Mutations in a nanobody designed against a bacterial Fe2OG dioxygenase domain-containing protein

The target was a bacterial Fe2OG dioxygenase domain-containing protein, or possibly one domain of it: MYYLMGISLEEKIKKNFNLENSFDQVIINEYEPGQGISNHIDCVSCFEDIIISVSLLSSCVMQFSKDREQQEILLQPRSLLLLSGEARYHWKHGIKAVKNDKWSDTIIPRKRRISITFRKIKE

The starting binder was this nanobody, numbered sequentially rather than by an antibody scheme: QVQLVESGGGSVQAGGSLRLSCAASGYTHSITAYAWFRQAPGKGDERVAVIRVSTGATNYADSVKGRFTISQDNAKNTVYLQMNSLKPEDTALYYCASYTFLSSGIVNVNWGQGTQVTVSS

The two are predicted to dock like this:
């Protein structure tokens, strides 16, 4: 356990994706059932090409949309989401403000969820 | 919801063998690859083995080549690590990870809590 979440998370990013650059911004968000975030693209002029988000405690469905295309991803606890390329620059992402997610044939109740987002600030 | 649950860890003497399992349970996902990682106290994570689901292609860390074998049973969403000729330096928490690659540059990685392997002299 040690301080695995902080140090281990950065090392997991490095080891899973062979990334050489360190991230210099970390944002921690907490979501209660019923809370979400509107569809958006992270500031293009503020942050570099790769954005990583780690999910803890519980799951939620994240929505991705571009023009007429839509895609959903179930973010599980102890998981990492990497966004690059079109996902970083052209697909909006968000979380609906609901208390239950529908995933395949299942209703998944929302619970307290924590996300940790890693970004590199553009110079 | 998908969980990755490792099993098969334990204590063994040097030269012995263990077989680890990692079962993915919950919703059906399109998994692209599995990996086994290990972490010893005071050391960083090491990715010891990777298998691509669609091709069965494998890759190993130099430290375990010839001794460890990763394999899969895709019907059960389960990945295995056969560990032979174990050494004390193989002592670590072993955990598996699953990778889902989606078009557009989205990558999702999930990992389990791990199973302890202890190799005594």
């Amino acid at each position: 356990m040690y301080y695995l979440m902080g140090i281990s998370l950065e090392e997991k990013i490095k080891k899973n994706f062979n990334l050489e650059n360190s991230f210099d911004q970390v944002i921690i968000n907490e979501y209660e059932p019923g809370q979400g975030i509107s569809n958006h693209i992270d500031c293009v002029s503020c942050f570099e090409d790769i954005i990583i988000s780690v999910s803890l405690l519980s799951s939620c469905v994240m929505q991705f949309s571009k023009d007429r295309e839509q895609q959903e991803i179930l973010l599980q606890p102890r998981s990492l989401l990497l966004l690059s390329g079109e996902a970083r620059y052209h697909w909006k992402h968000g979380i609906k403000a609901v208390k239950n997610d529908k995933w395949s044939d299942t209703i998944i109740p929302r619970k307290r969820r924590i996300s940790i987002t890693f970004r590199k600030i553009k110079e | 919801q998908v969980q990755l649950v490792e099993s098969g860890g334990g204590s063994v003497q040097a030269g012995g063998s263990l077989r680890l399992s990692c079962a993915a349970s919950g919703y059906t996902h399109s998994i692209t690859a599995y990996a086994w990682f290990r972490q010893a106290p005071g050391k960083g994570d090491e990715r010891v083995a990777v298998i691509r689901v669609s091709t069965g292609a494998t890759n190993y860390a130099d430290s375990v080549k010839g001794r460890f074998t990763i394999s899969q049973d895709n019907a059960k969403n389960t990945v295995y690590l056969q560990m032979n000729s174990l050494k004390p330096e193989d002592t670590a928490l072993y955990y598996c990870a699953s990778y889902t690659f989606l078009s557009s540059g989205i990558v999702n990685v999930n990992w389990g809590q791990g199973t302890q392997v202890t190799v005594s002299s």

All structures and outcomes below were predicted by computation and have not been checked by experiment.

In trial 1, V107→W improved the modelled interface over the starting design. In the binder's CDR3 loop, valine had rested against target F17 and L82. Tryptophan kept the F17 contact and the main-chain hydrogen bond to L82, although it no longer packed against L82. Its broad ring may be a better partner for phenylalanine, but contacts also changed elsewhere, including a new hydrogen bond from binder R47 to the backbone of target K15. The mutation was carried forward.

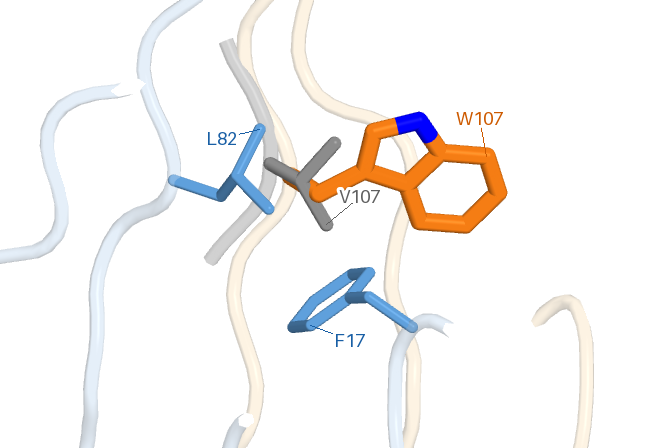
V107→W beside target F17 and L82, with the old side chain in gray, the new one in orange and target residues in blue. Here and below, any dashes link polar atoms that lie close in one sampled model; some don't hold up in repeat predictions, and the text doesn't count them.

Trial 2, I106→F/V109→M in CDR3, gave a better predicted binder. Isoleucine had occupied a hydrophobic patch formed by target F64, I73, L81, L83 and A87. Phenylalanine gave up L81 but reached W91, placing its ring among aromatic neighbours. At binder position 109, methionine exchanged valine's contacts with target F17 and L80 for K12 and N16, while the main-chain bond to L80 persisted. Neither mutation could be credited alone, and both entered the running best.

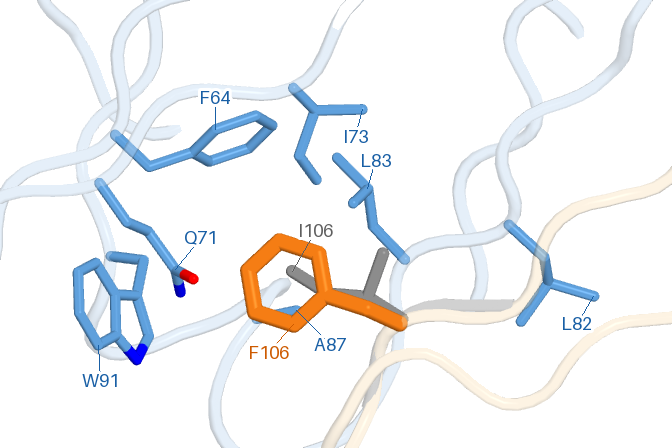
I106→F with target F64, Q71, I73, L82, L83, A87 and W91.

In trial 3, F106→H was predicted to be very harmful. Whereas phenylalanine had sat in the hydrophobic patch, this variant could not be placed reliably on the target. Histidine is aromatic but smaller and more polar, and its ring nitrogens probably suit these nonpolar surroundings poorly.

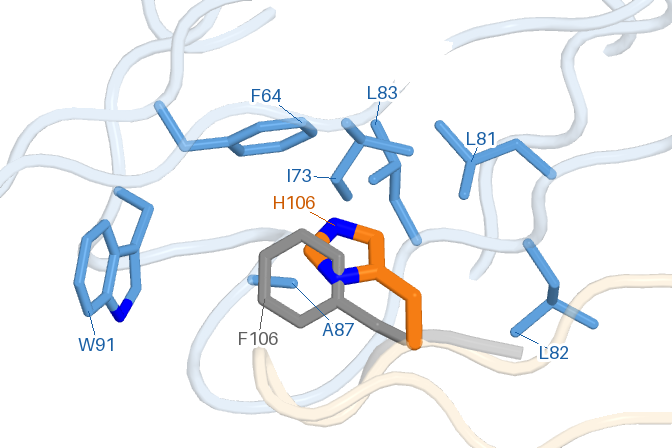
F106→H with target F64, I73, L81, L82, L83, A87 and W91.

With G105→S in trial 4, the modelled interface deteriorated sharply. Serine retained glycine's main-chain bond to target S84 and added further contact with it. However, binder F37, Y99 and L102 lost their packing against target K12, N16 and I73, respectively. This part of CDR3 may need the backbone freedom of glycine to seat the rest of the binder.

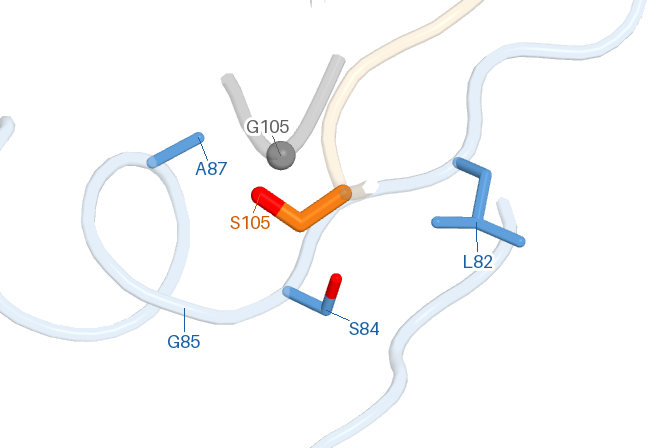
G105→S with target L82, S84, G85 and A87.

Trial 5, N110→G, produced a much poorer predicted binder. The CDR3 asparagine had only grazed target Q76, R78 and S79, and glycine still brushed the latter two. These contacts did not explain the result, though glycine may have made the backbone too flexible.

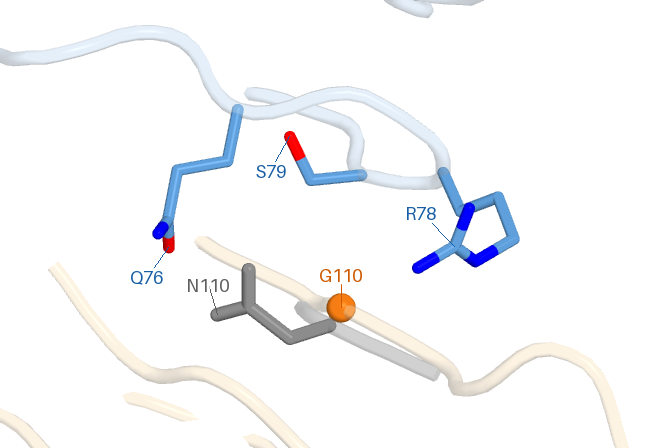
N110→G with target Q76, R78 and S79.

F106→K, in trial 6, was predicted to be severely harmful. As with histidine, no dependable binding arrangement emerged. Taking phenylalanine's place among target F64, I73, L83, A87 and W91 would presumably bury a charge with nothing to balance it.

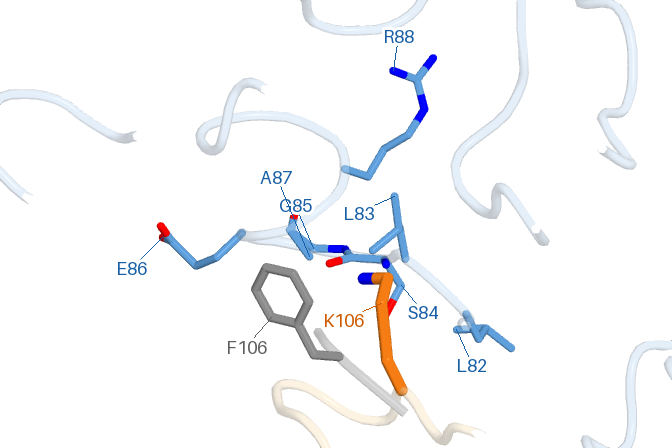
F106→K, laid onto the earlier design's pose, with target L82, L83, S84, G85, E86, A87 and R88.

In trial 7, N108→R made the modelled interface deteriorate. This CDR3 asparagine had lightly touched target S79, L80 and L81, whereas arginine only skimmed L80, and binder L102 lost its contact with target I73. A long, charged side chain seemed to offer little to this leucine-rich strand.

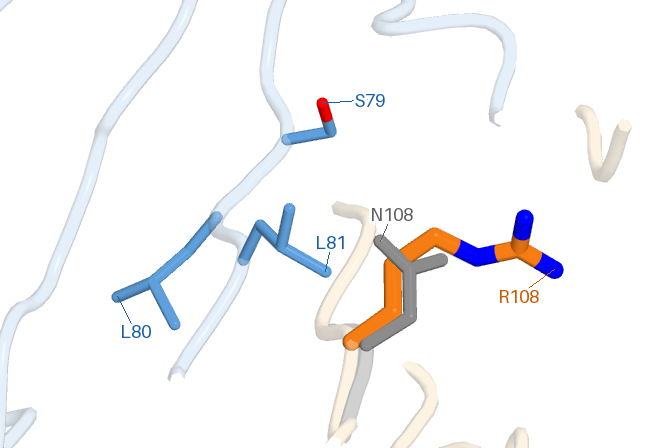
N108→R with target S79, L80 and L81.

In trial 8, N108→L was predicted to be helpful. Leucine replaced asparagine's glancing contacts with packing against target L81, and binder D45 also came to rest against target K12. Matching one nonpolar side chain to another was the likely benefit, consistent with the arginine result. L108 joined F106, W107 and M109 in the running best.

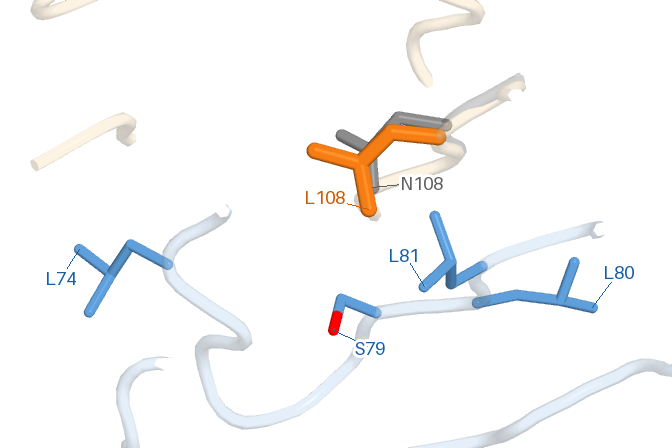
N108→L with target L74, S79, L80 and L81.

Trial 9, F106→I/W107→V, restored two starting residues and yielded a far poorer predicted binder. Isoleucine held on to target F64 and A87 but lost I73, L83 and W91, while valine kept target F17 and regained packing against L82. New hydrogen bonds from binder S104 and G105 apparently could not make up for removing both rings, although the cost could not be divided between the mutations.

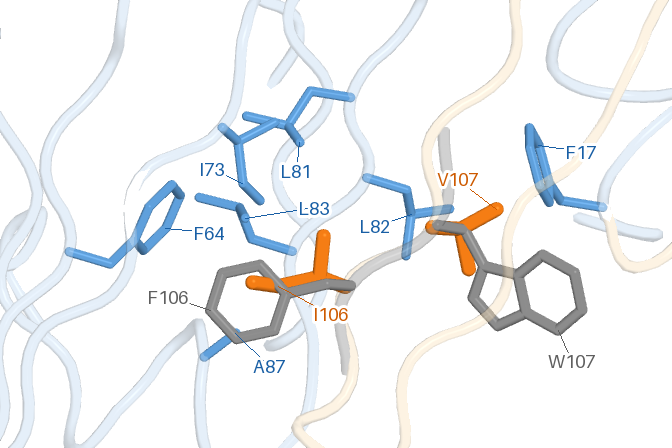
F106→I/W107→V with target F17, F64, I73, L81, L82, L83 and A87.

After M109→Q in trial 10, the modelled interface deteriorated markedly. Glutamine preserved the main-chain bond to target L80 but not methionine's packing against K12. In the binder framework, F37 also lost target K12, and R47 lost a hydrogen bond to target N16. Since glutamine and methionine are similar in length, the polar amide was probably a worse match for the hydrocarbon stem of the lysine.

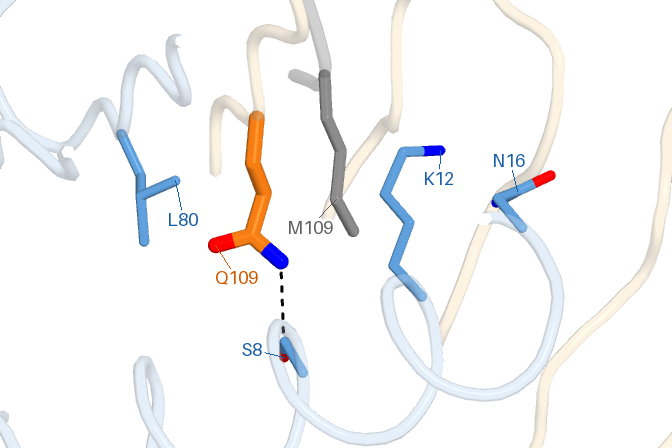
M109→Q with target S8, K12, N16 and L80.

Trial 11, G105→D, was predicted to be strongly harmful. Aspartate kept the main-chain bond to target S84 and pressed against S84 and G85, but the binder shifted, losing framework contacts with target K12 and N16. As with serine, a side chain here appeared to gain local contact at the expense of the wider fit.

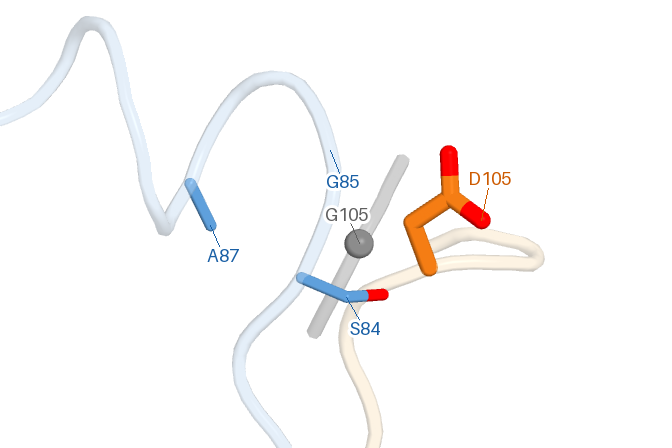
G105→D with target S84, G85 and A87.

The CDR3 pair Y99→E/S103→T, in trial 12, made a much poorer predicted binder. Like tyrosine, glutamate lay against target N16 and hydrogen-bonded to it, while threonine lost serine's faint contact with target Q71. Such small differences did not account for the outcome, and neither mutation was tested alone.

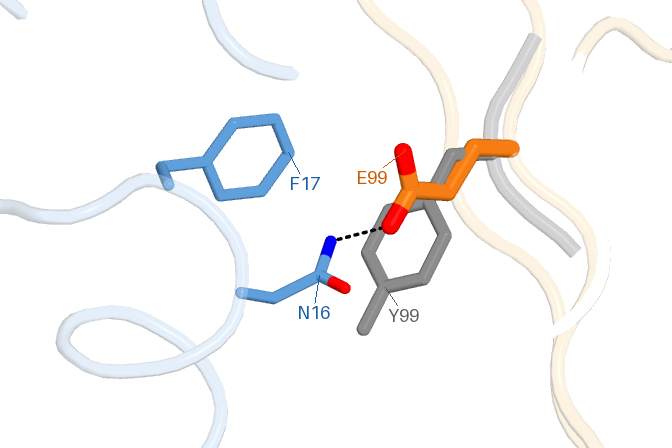
Y99→E with target N16 and F17.

In trial 13, F106→I/L108→F caused the modelled interface to deteriorate greatly. Isoleucine stayed in the hydrophobic patch but lost target W91. Phenylalanine at binder position 108 spread beyond leucine's partner, target L81, to L75, S79 and L80. The wider contact did not rescue the pair, and the cause could have been the missing ring at 106, excess bulk at 108, or both.

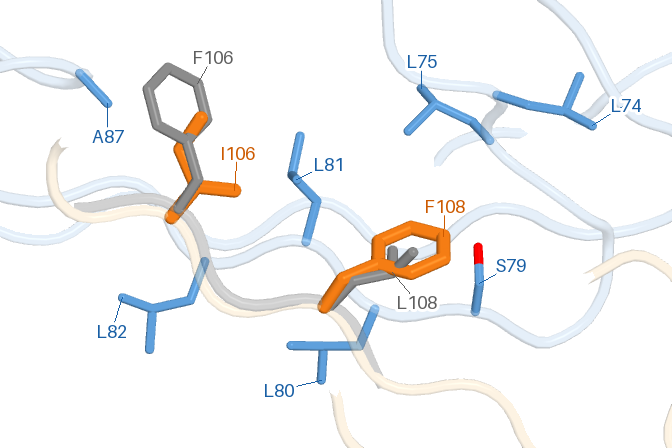
F106→I/L108→F with target L74, L75, S79, L80, L81, L82 and A87.

S103→H, in trial 14, was predicted to be harmful. Serine had scarcely reached target Q71, whereas histidine hydrogen-bonded to it and lay against both Q71 and W91. The contacts offered no explanation, a reminder that added interactions need not improve a design.

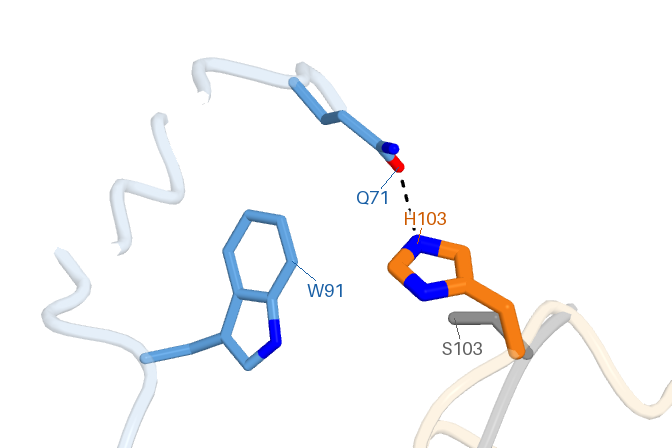
S103→H with target Q71 and W91.

Trial 15, F106→I/M109→A, gave a poorer predicted binder. Isoleucine again lost target W91, and alanine kept the main-chain bond to target L80 without reaching K12. Binder F37 and D45 also ceased to pack against that lysine. The setback was milder than with glutamine at 109, suggesting that a small nonpolar residue was more tolerable there than a polar one, though the second mutation clouded the comparison.

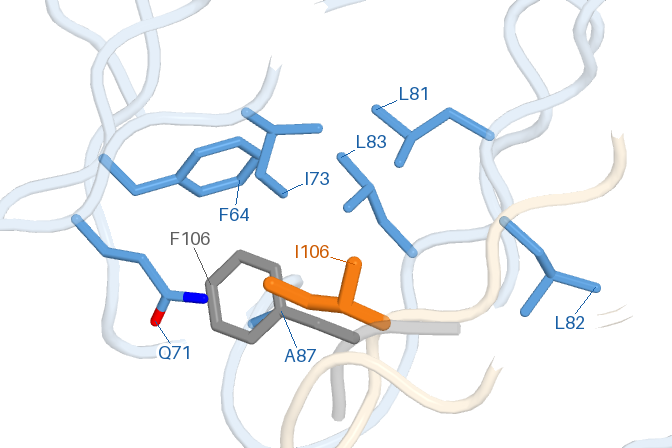
F106→I with target F64, Q71, I73, L81, L82, L83 and A87.

With M109→S in trial 16, the modelled interface deteriorated substantially. Serine kept the bond to target L80, hydrogen-bonded to N16 and touched F17. Yet target K12 lost its packing with binder positions 109, 37 and 45. Together with the glutamine and alanine variants, this suggested that methionine helped hold the framework against the target helix.

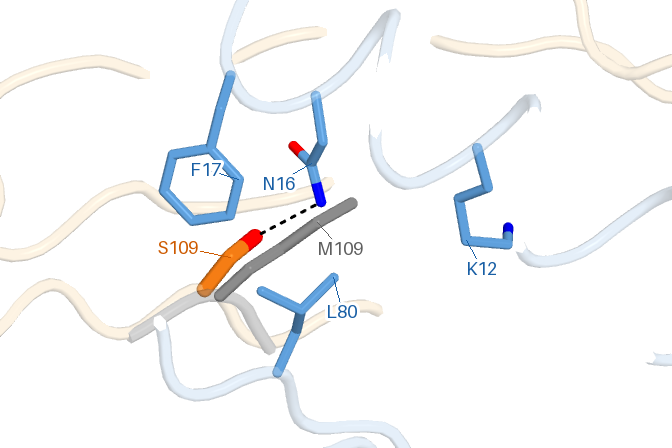
M109→S with target K12, N16, F17 and L80.

The best design overall was that of trial 8, carrying I106→F/V107→W/N108→L/V109→M. It was a far better predicted binder than the starting design, and its interface was modelled with confidence.

Final sequence: QVQLVESGGGSVQAGGSLRLSCAASGYTHSITAYAWFRQAPGKGDERVAVIRVSTGATNYADSVKGRFTISQDNAKNTVYLQMNSLKPEDTALYYCASYTFLSSGFWLMNWGQGTQVTVSS

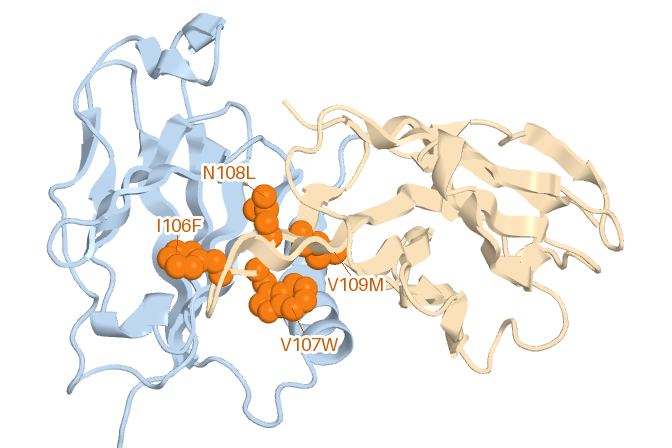
The whole final complex, with the target in pale blue, the binder in pale orange and side chains that differ from the start as orange spheres.

For this target, the predictions favored a CDR3 running along the target's 78–84 segment, with main-chain hydrogen bonds from binder positions 105, 107, 109 and 111 to target S84, L82, L80 and R78, respectively. On that backbone they preferred a hydrophobic run: phenylalanine at 106 in the patch around target F64, I73 and W91, tryptophan at 107 against target F17, leucine at 108 against target L81, and methionine at 109 against target K12. Binder F37, D45, R47, Y95 and Y99 supported it by engaging the target helix around K12 and N16.

The predictions also favored keeping binder G105, N110 and S103, and, less certainly, Y99. They disfavored polar or charged residues at 106, arginine at 108, polar residues at 109, and every pair that returned 106 to isoleucine. Extra local contacts were generally a poor trade when they came with a loss of aromatic packing or of the framework's contact with the helix.